The starting design is a 63-residue minibinder with two helices, set against the sigma-24 subunit of bacterial RNA polymerase, a member of the ECF subfamily.

Target sequence: MDSDLILRIKSGDQNAFRDLYNKYSSFIYTLSYRLSGSAEEAKDLVQEFFIKFYNNVDKFDINYPFIPWSKRVLTNLYIDKKRTKKEFTSFEDLTSEDDERSFDPIDGSLLPEEVIIRYENKEAVERALLKLPEIYRVAIVLFYQEELSIKEISNILSIDEGTVKMRISRGRKRLYKELSTYEL

Starting binder sequence: MSKQEKQFDEFLRLIVKVSRYVARFKRAVAAGDDEGAAELEAKVNETNRKLSKVRKKILNSPR

This is the structural model for those sequences.
């Protein structure tokens, strides 16, 4: 129950915050990696996301679903980060804990052969996505991976629906072209 | 959308669907839910069959 966890976090319960982190850190990391294309940038985004949530939890509406909120916040954190022209150190010593737990979502050694064949198609698509220009990659990730509507994406990115449709269409064409160099 | 675009759109949607069934399958296995795992494995196999068909259509497309 996310609302119960968030109420406990509002009251200062550190165990509730750890439970929320453990519940969602893999999702937040995976989306961060898909948006940024970089494991290092994804780790930074995860840290920034949870710091932002924790620092603003008093204002969080417990009736608002956490996942849609997190997709919006995370996407905007990524976009804001990319608009800065100063690429100094991106490291912030915000936490001293070594979160060295690697959240590897898939362990190939545990997959049946049929699953491995499907997994290779998935990896090819994900690799091709990293080669797309940012504006197309973000649109494709939000539309196909996160299954957001054109309207939802328009609201998140603050662009009109026509522009969203165009980015999805062009992103799909670029992705198809990229995958055509592999045996699908 | 063109025929080629529709086929590729379906391919992308099936990739996502397979990924979700696999994730649910892994959770069922971890939870010891043998019946749930078997049902999800069947869904993975069915979705893979559909994916294979769409991939063949895409590869056989003239343009």
């Amino acid at each position: 129950m996310d609302s119960d966890l968030i109420l406990r976090i509002k009251s200062g319960d550190q165990n509730a915050f750890r439970d929320l982190y453990n519940k969602y850190s893999s999702f937040i990391y995976t989306l961060s990696y898909r948006l940024s294309g970089s494991a290092e940038e994804a780790k930074d985004l995860v840290q920034e996301f949870f710091i932002k949530f924790y620092n603003n939890v008093d204002k969080f509406d417990i009736n608002y679903p956490f996942i849609p909120w997190s997709k919006r916040v995370l996407t905007n954190l990524y976009i804001d980060k990319k608009r800065t022209k100063k690429e100094f150190t991106s490291f912030e010593d915000l936490t001293s804990e070594d979160d060295e737990r690697s959240f590897d979502p898939i362990d190939g050694s545990l997959l049946p052969e049929e699953v491995i064949i499907r997994y290779e198609n998935k990896e090819a698509v994900e690799r091709a996505l990293l080669k797309l220009p940012e504006i197309y990659r973000v649109a494709i990730v939000l539309f196909y991976q996160e299954e957001l509507s054109i309207k939802e994406i328009s609201n998140i990115l603050s662009i009109d629906e026509g522009t969203v449709k165009m980015r999805i269409s062009r992103g799909r064409k670029r992705l198809y072209k990229e995958l055509s160099t592999y045996e699908l | 959308m063109s025929k080629q675009e529709k086929q590729f759109d379906e391919f992308l949607r099936l990739i996502v669907k397979v990924s979700r069934y696999v994730a649910r399958f892994k959770r069922a296995v971890a939870a010891g839910d043998d019946e749930g795992a078997a049902e999800l494995e069947a869904k993975v196999n069915e979705t893979n069959r559909k994916l294979s068909k769409v991939r063949k259509k895409i590869l056989n497309s003239p343009r």

The binder's first helix makes most of the contacts. Its Phe8 and Leu12 rest on a largely nonpolar target surface formed by Val125, Tyr144, Leu175, Tyr176, Leu179 and the stalk of Arg172. Around them, binder Gln4 and Asp9 hydrogen-bond to target Tyr176 and Tyr144, while binder Glu5 and Arg20 form salt bridges with target Arg172 and Glu147. The second helix adds contacts with target Val115, Arg118, Tyr176 and Leu184.

Every structure and binding effect here comes from a computational model, so each is a plausible estimate and none is a measurement. Each design puts substitutions into the best binder so far, called the parent.

## Positions 15 and 25

What happens when I15V shortens a side chain in the first helix and F25Y adds a hydroxyl farther along? The pair is predicted to stabilize the complex, and this design becomes the parent.

Val15 keeps the contacts of isoleucine with target Asn121 and Lys122 and also reaches Val125. Binder Tyr25 only grazes target Pro112, where phenylalanine had no steady partner. A closer fit of the smaller valine is a plausible explanation, though the two substitutions are not tested separately.

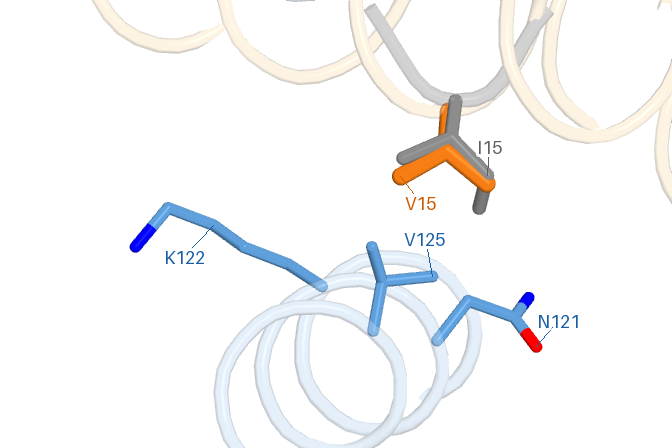
I15V is shown with target Asn121, Lys122 and Val125, with the old side chain gray, the new one orange and the target's residues blue. These views use one predicted model apiece and draw its polar contacts as dashes; some don't hold up in repeat predictions, and the text doesn't count them.

## Positions 9 and 55

How does the binder respond to D9R, a charge reversal, together with the conservative R55K? Predicted affinity decreases sharply, and the model finds no reliable placement for the binder.

In the parent, Asp9 hydrogen-bonds to target Tyr144, and Arg55 lies against target Leu184. Arginine at position 9 cannot accept a hydrogen bond as aspartate does, and it would bring positive charge near target Arg172. That makes D9R the likelier cause.

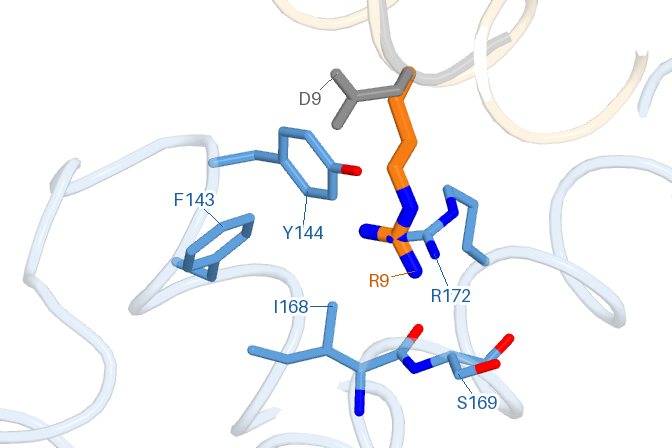
D9R is laid onto the parent's pose, near target Phe143, Tyr144 and Arg172.

## Positions 5 and 8

What comes of trimming two side chains with E5D and F8V? Predicted affinity is essentially unchanged, and the parent stays.

Asp5 loses the salt bridge that glutamate made with target Arg172. Val8 still touches target Arg172 and Tyr176 but falls short of Leu175 and Leu179. Elsewhere, binder Gln4 and Arg20 lose hydrogen bonds, while binder Phe11 and Ile58 pick up contact with target Leu179. Neighbors covering the vacated surface may offset the losses.

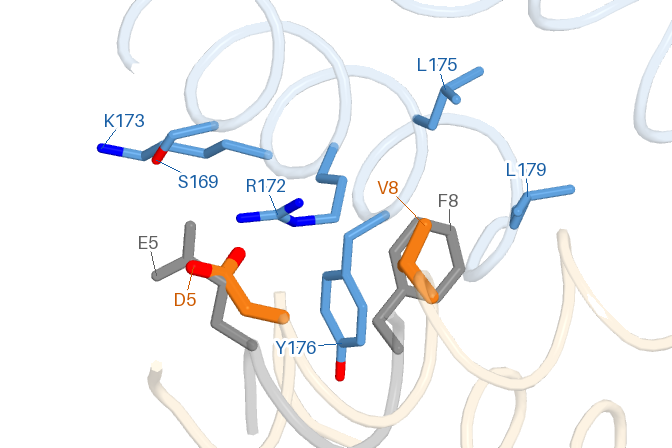
F8V and E5D are shown with target Arg172, Lys173, Leu175, Tyr176 and Leu179.

## Positions 22 and 63

Do V22L in the first helix and R63S at the binder's tail make a difference? The model predicts no appreciable gain or loss, so neither is kept.

Position 22 trades contact with target Arg118 for contact with Val115. Ser63 gives up arginine's hydrogen bond to the backbone of target Ser180 and finds no steady replacement. A bond made by a chain end, which is often mobile, may be worth little.

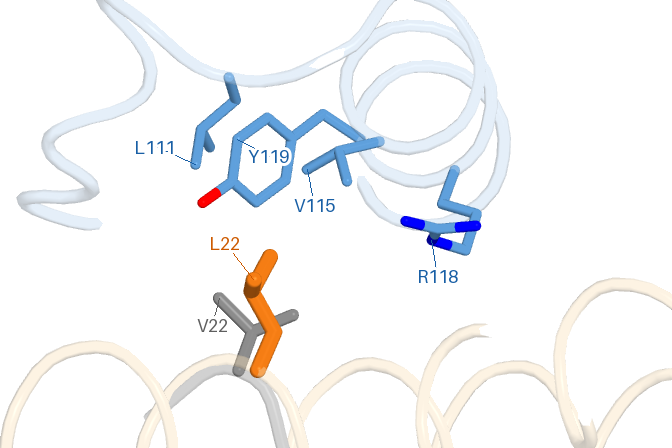
V22L is shown with target Leu111, Val115, Arg118 and Tyr119.

## Positions 4, 20 and 55

What is the combined effect of Q4L, R20K and R55K? Predicted affinity increases, and all three pass into the new parent.

Leu4 replaces glutamine's hydrogen bond to target Tyr176 with purely nonpolar packing, which suits an aromatic ring. Lys20 keeps the salt bridge with target Glu147, though not the hydrogen bond to the Gln145 backbone. Lys55 leaves target Leu184 and hydrogen-bonds to Asn121. The credit cannot be divided, but R55K is evidently acceptable here, which strengthens the earlier suspicion of D9R.

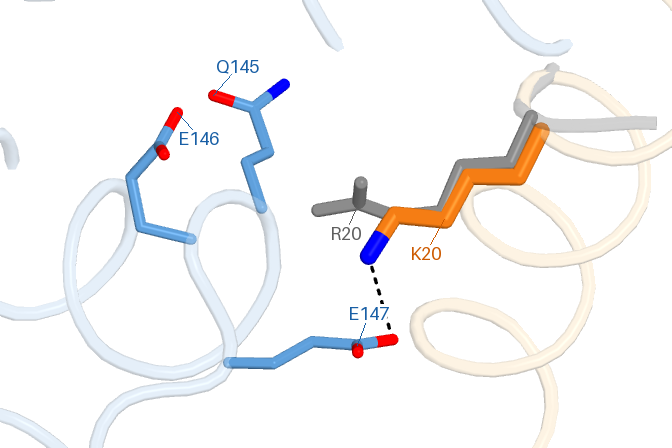
R20K is shown with target Gln145, Glu146 and Glu147.

## Positions 19, 26 and 51

Where do S19T, K26H and L51I take the design? Predicted affinity stays about level, and the parent is retained.

Thr19 lies against target Lys122 just as serine did. Binder His26 only brushes target Leu111 and Tyr119, and Ile51 loosens the contact that leucine had with target Asn121. These positions seem to tolerate modest changes in shape.

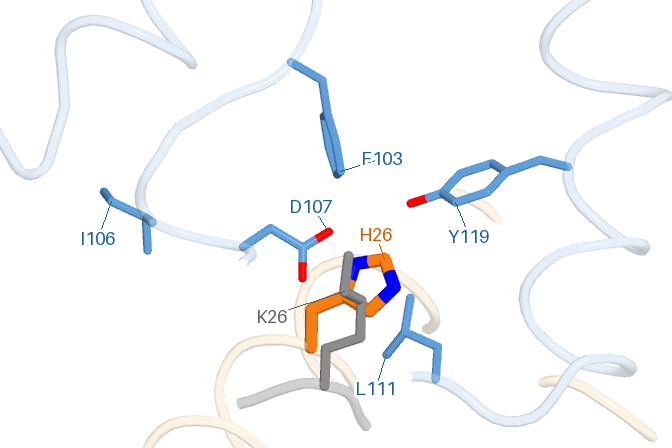
K26H is shown with nearby target residues, including Leu111 and Tyr119.

## Positions 1 and 51

How do M1E at the binder's tip and L51M in its second helix fare? The result is a predicted loss, and both are dropped.

Met1 had only a faint contact with target Arg172, and Glu1 forms no steady one despite its complementary charge. Met51 merely skims target Asn121, while binder Asn48 gains contact with target Arg118. Since Ile51 also loosened the Asn121 contact without a predicted penalty, the contacts do not readily explain this result.

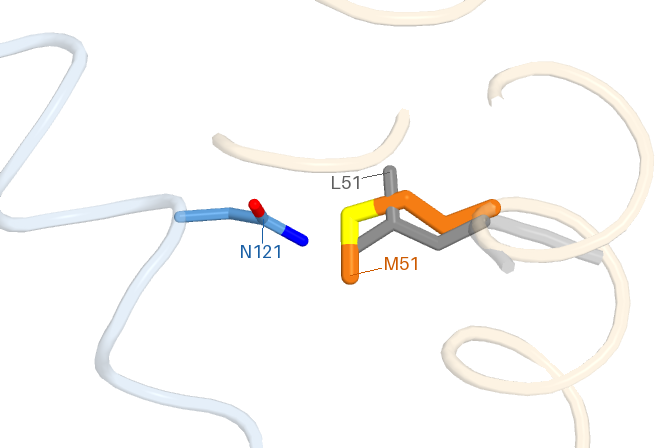
L51M is shown beside target Asn121.

## Positions 11 and 58

What follows from a larger ring, F11W, paired with I58P in the second helix? Together they are predicted to destabilize the complex, so the parent stands.

Trp11 keeps phenylalanine's contacts with target Asn121 and Val125 and adds Leu179, but binder Val15 loses touch with target Lys122. At position 58, packing against target Tyr176 gives way to a backbone hydrogen bond. Proline may strain the helix, or the bulky tryptophan may nudge the neighboring interface out of place.

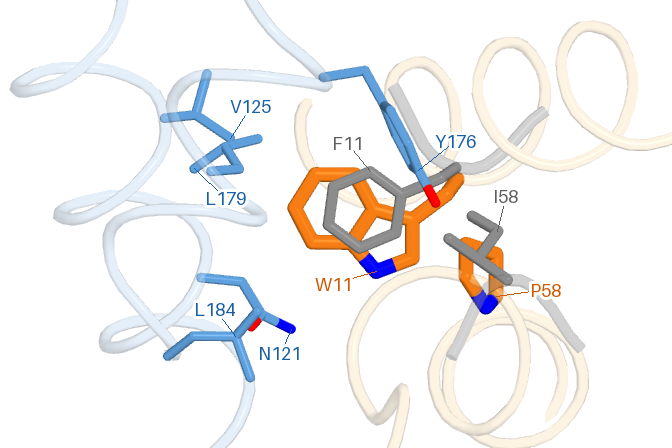
F11W and I58P are shown with target Asn121, Val125, Tyr176 and Leu179.

## Positions 45 and 55

What if the second helix becomes more hydrophobic through N45Y and K55L? A large predicted loss follows, and neither substitution survives.

Tyr45 rests against target Glu114, as asparagine did. Leu55 cannot hydrogen-bond to target Asn121 and turns to Leu184. Losing that bond may contribute, but Arg55 also lay against Leu184 in earlier parents, so the contacts leave the size of the drop unexplained.

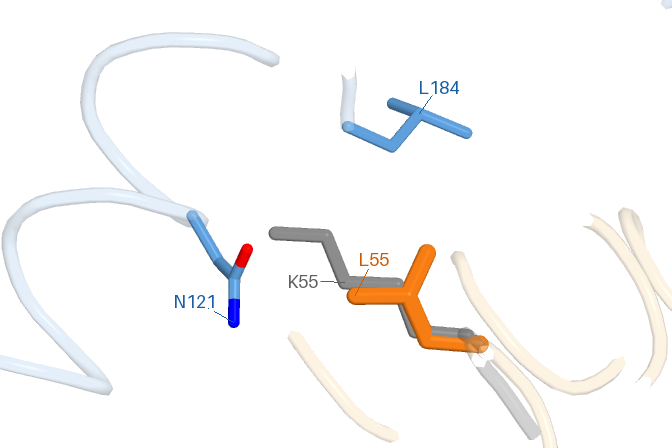
K55L is shown with target Asn121 and Leu184.

## Positions 11 and 12

How does the middle of the interface take the polar substitutions F11Y and L12D? They are predicted to destabilize the complex severely, leaving no dependable binding pose, and are discarded.

The parent's Leu12 nestles among target Val125, Tyr144, Arg172 and Leu175, while its Phe11 touches target Asn121 and Val125. Aspartate at position 12 would shed nonpolar contact and bury a charge. That is probably costlier than the hydroxyl added at position 11, even with target Arg172 nearby.

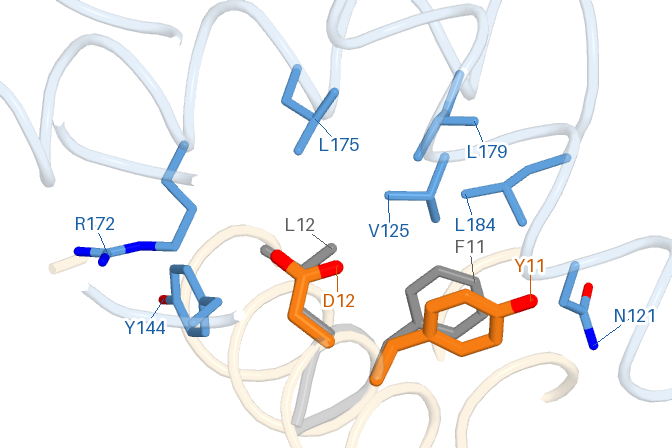
L12D and F11Y are laid onto the parent's pose, with target Asn121, Val125, Tyr144, Arg172 and Leu175.

## Positions 11, 12 and 63

What does the isomer swap L12I do in the company of F11N and R63N? Predicted affinity falls steeply, and the binder's placement is uncertain, so the parent remains.

Isoleucine is as hydrophobic as leucine but branches closer to the backbone, and may fit poorly between target Val125, Tyr144 and Leu175. Asn11 also removes a ring that covered target Val125, so either could be responsible. Binder Arg63 scarcely touched target Ser180, making its replacement a less likely cause.

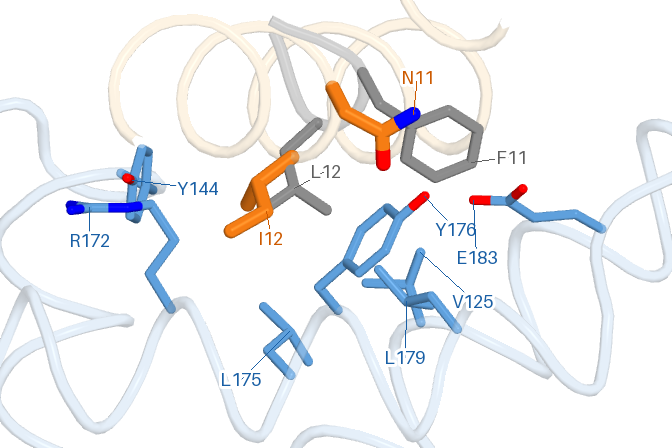
L12I and F11N are shown with target Val125, Tyr144, Arg172, Leu175 and Leu179.

## Positions 12, 48 and 59

And what of L12H, combined with N48H and L59M in the second helix? The predicted loss is large, with no trustworthy pose, and the design is set aside.

In the parent, Asn48 only grazes target Glu114 and Arg118, and Leu59 touches target Leu184. His12 would put a flat, polar ring into leucine's mostly nonpolar seat. Binder Phe11 is intact this time, so position 12 emerges as the common thread in these collapses.

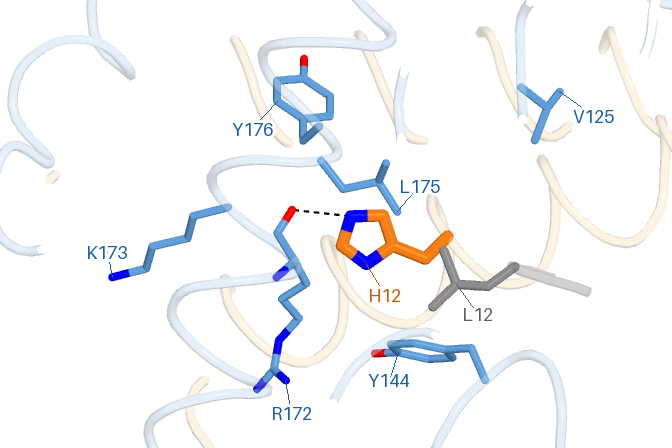
L12H is shown with target Val125, Tyr144, Arg172 and Leu175.

## Positions 4 and 20

What do L4M and the charge reversal K20E bring? Predicted affinity decreases, and the parent keeps its place.

Met4 packs against target Tyr176 much as leucine did. Glu20, however, turns a salt bridge with target Glu147 into a close meeting of negative charges. That repulsion is the likely cause, and new contacts from binder Val44 and Asn48 to target Val115 and Arg118 apparently do not make up for it.

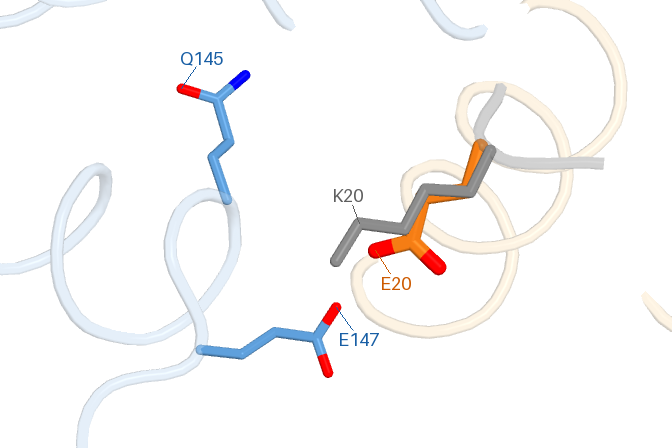
K20E is shown with target Gln145 and Glu147.

## Positions 5 and 13

How do two lysines, E5K and R13K, affect the first helix's fit? They are predicted to destabilize the complex strongly and are not carried forward.

In this parent, Glu5 only lightly touches target Ser169, Arg172 and Lys173. Lys5 presses against Arg172, bringing positive charges together. Binder Lys13 preserves arginine's contact with target Tyr144, so repulsion at position 5 is the more natural explanation.

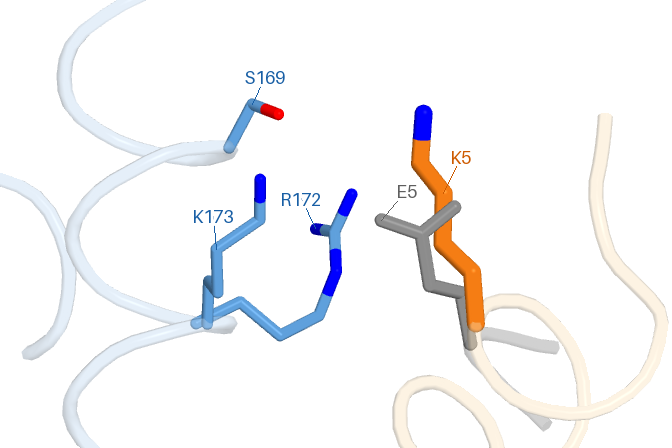
E5K is shown with target Ser169, Arg172 and Lys173.

## Positions 18 and 55

What results from enlarging one side chain with V18W while shrinking another with K55S? The pair gives a predicted loss, leaving the parent unchanged.

Trp18 extends valine's contact with target Arg118 to Tyr119 and Lys122, and several contacts appear elsewhere, including a salt bridge from binder Glu5 to target Lys173. But Ser55 loses the hydrogen bond to target Asn121, binder Val15 slips off that same residue, and binder Ile58 leaves target Tyr176. The new contacts seem to be worth less than those they displace.

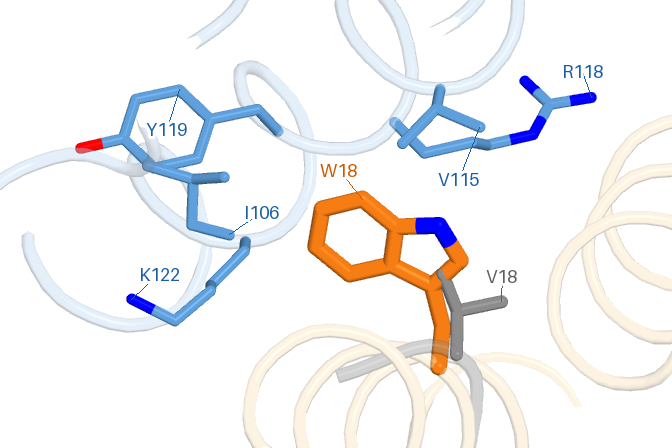
V18W is shown with target Val115, Arg118, Tyr119 and Lys122.

## Positions 5 and 16

What happens when E5M removes a charge and V16T adds a hydroxyl? There is a predicted gain, and this design becomes the parent.

Met5 lies along target Lys173 and Tyr176, where its flexible, uncharged chain can cover nonpolar atoms without the repulsion suspected for lysine. Thr16, similar in shape to valine, keeps the contacts with target Tyr144 and Gln145, reaches Glu147, and hydrogen-bonds to the Tyr144 backbone. Either substitution, or both, could account for the gain.

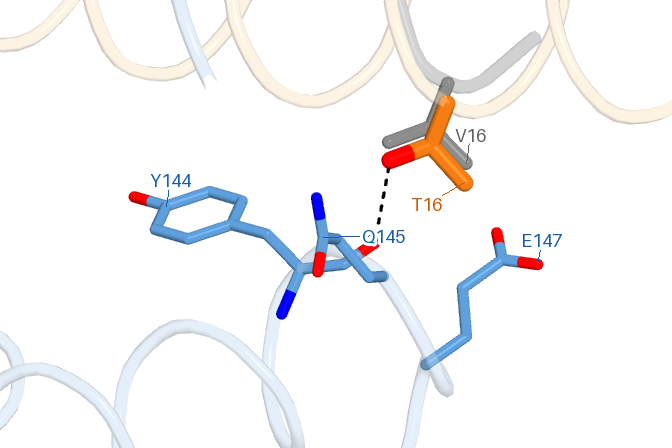
V16T is shown with target Tyr144, Gln145 and Glu147.

## Positions 12, 55 and 59

How does the complex respond to L12F, K55E and L59V? Predicted affinity drops dramatically, and the model cannot settle on a pose, so the parent stays.

Phenylalanine may be too bulky for the space that binder Leu12 fills among target Val125, Tyr144 and Leu175. Glu55 also replaces the lysine that donated a hydrogen bond to target Asn121, whereas binder Leu59 had no steady contact to lose. Position 12 is again suspect, although it never changes alone.

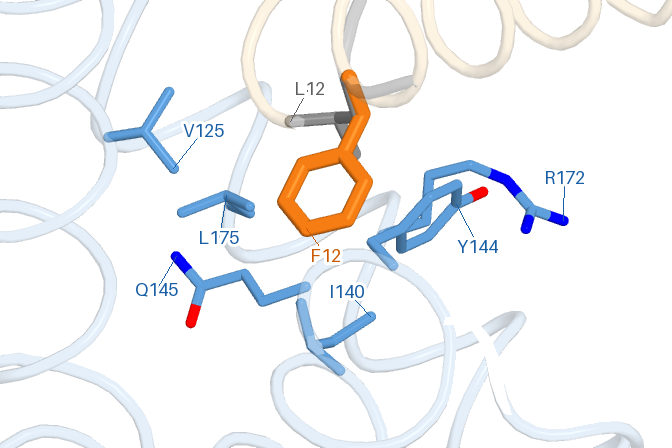
L12F is laid onto the parent's pose, with target Val125, Ile140, Tyr144 and Leu175.

## The resulting binder and its target

The best design carries Q4L, E5M, I15V, V16T, R20K, F25Y and R55K. Its predicted affinity is far higher than that of the starting design, and its interface is modelled with confidence.

Final binder sequence: MSKLMKQFDEFLRLVTKVSKYVARYKRAVAAGDDEGAAELEAKVNETNRKLSKVKKKILNSPR

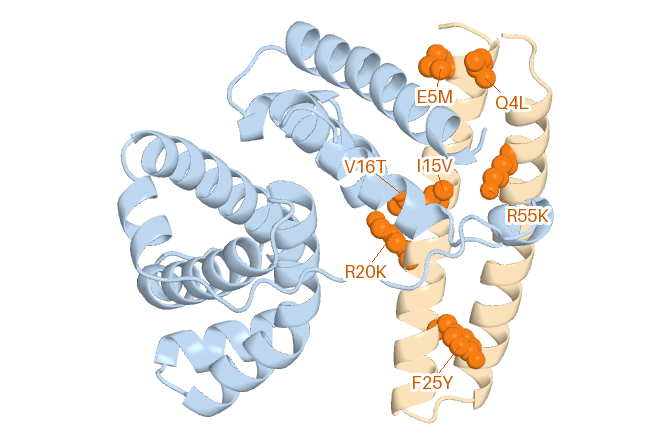
The final complex is shown with the target pale blue, the binder pale orange and the side chains that differ from the start as orange spheres.

The predictions favor a first helix centered on Leu12, seated among target Val125, Tyr144 and Leu175. Every design that replaces it, whether with a charged, polar, differently branched or larger residue, shows a large predicted loss, though always alongside other substitutions. Nonpolar binder residues surround it: Leu4 and Met5 on target Tyr176, Phe8 across target Arg172, Leu175, Tyr176 and Leu179, Phe11 on target Asn121, and a compact Val15 reaching target Val125. Position 8 also appears to tolerate valine.

At the rim, the predictions favor matched polar groups. Binder Asp9 and Thr16 hydrogen-bond to target Tyr144, a positive residue at binder position 20 pairs with target Glu147, and binder Lys55 hydrogen-bonds to target Asn121.

They disfavor positive charge at binder positions 5 and 9, near target Arg172, and negative charge at binder position 20. Designs with leucine, serine or glutamate at position 55 also show predicted losses, as do those with tryptophan at 11 or 18 or proline at 58. For this target, a snug fit and compatible charges appear to matter more than simply adding contacts.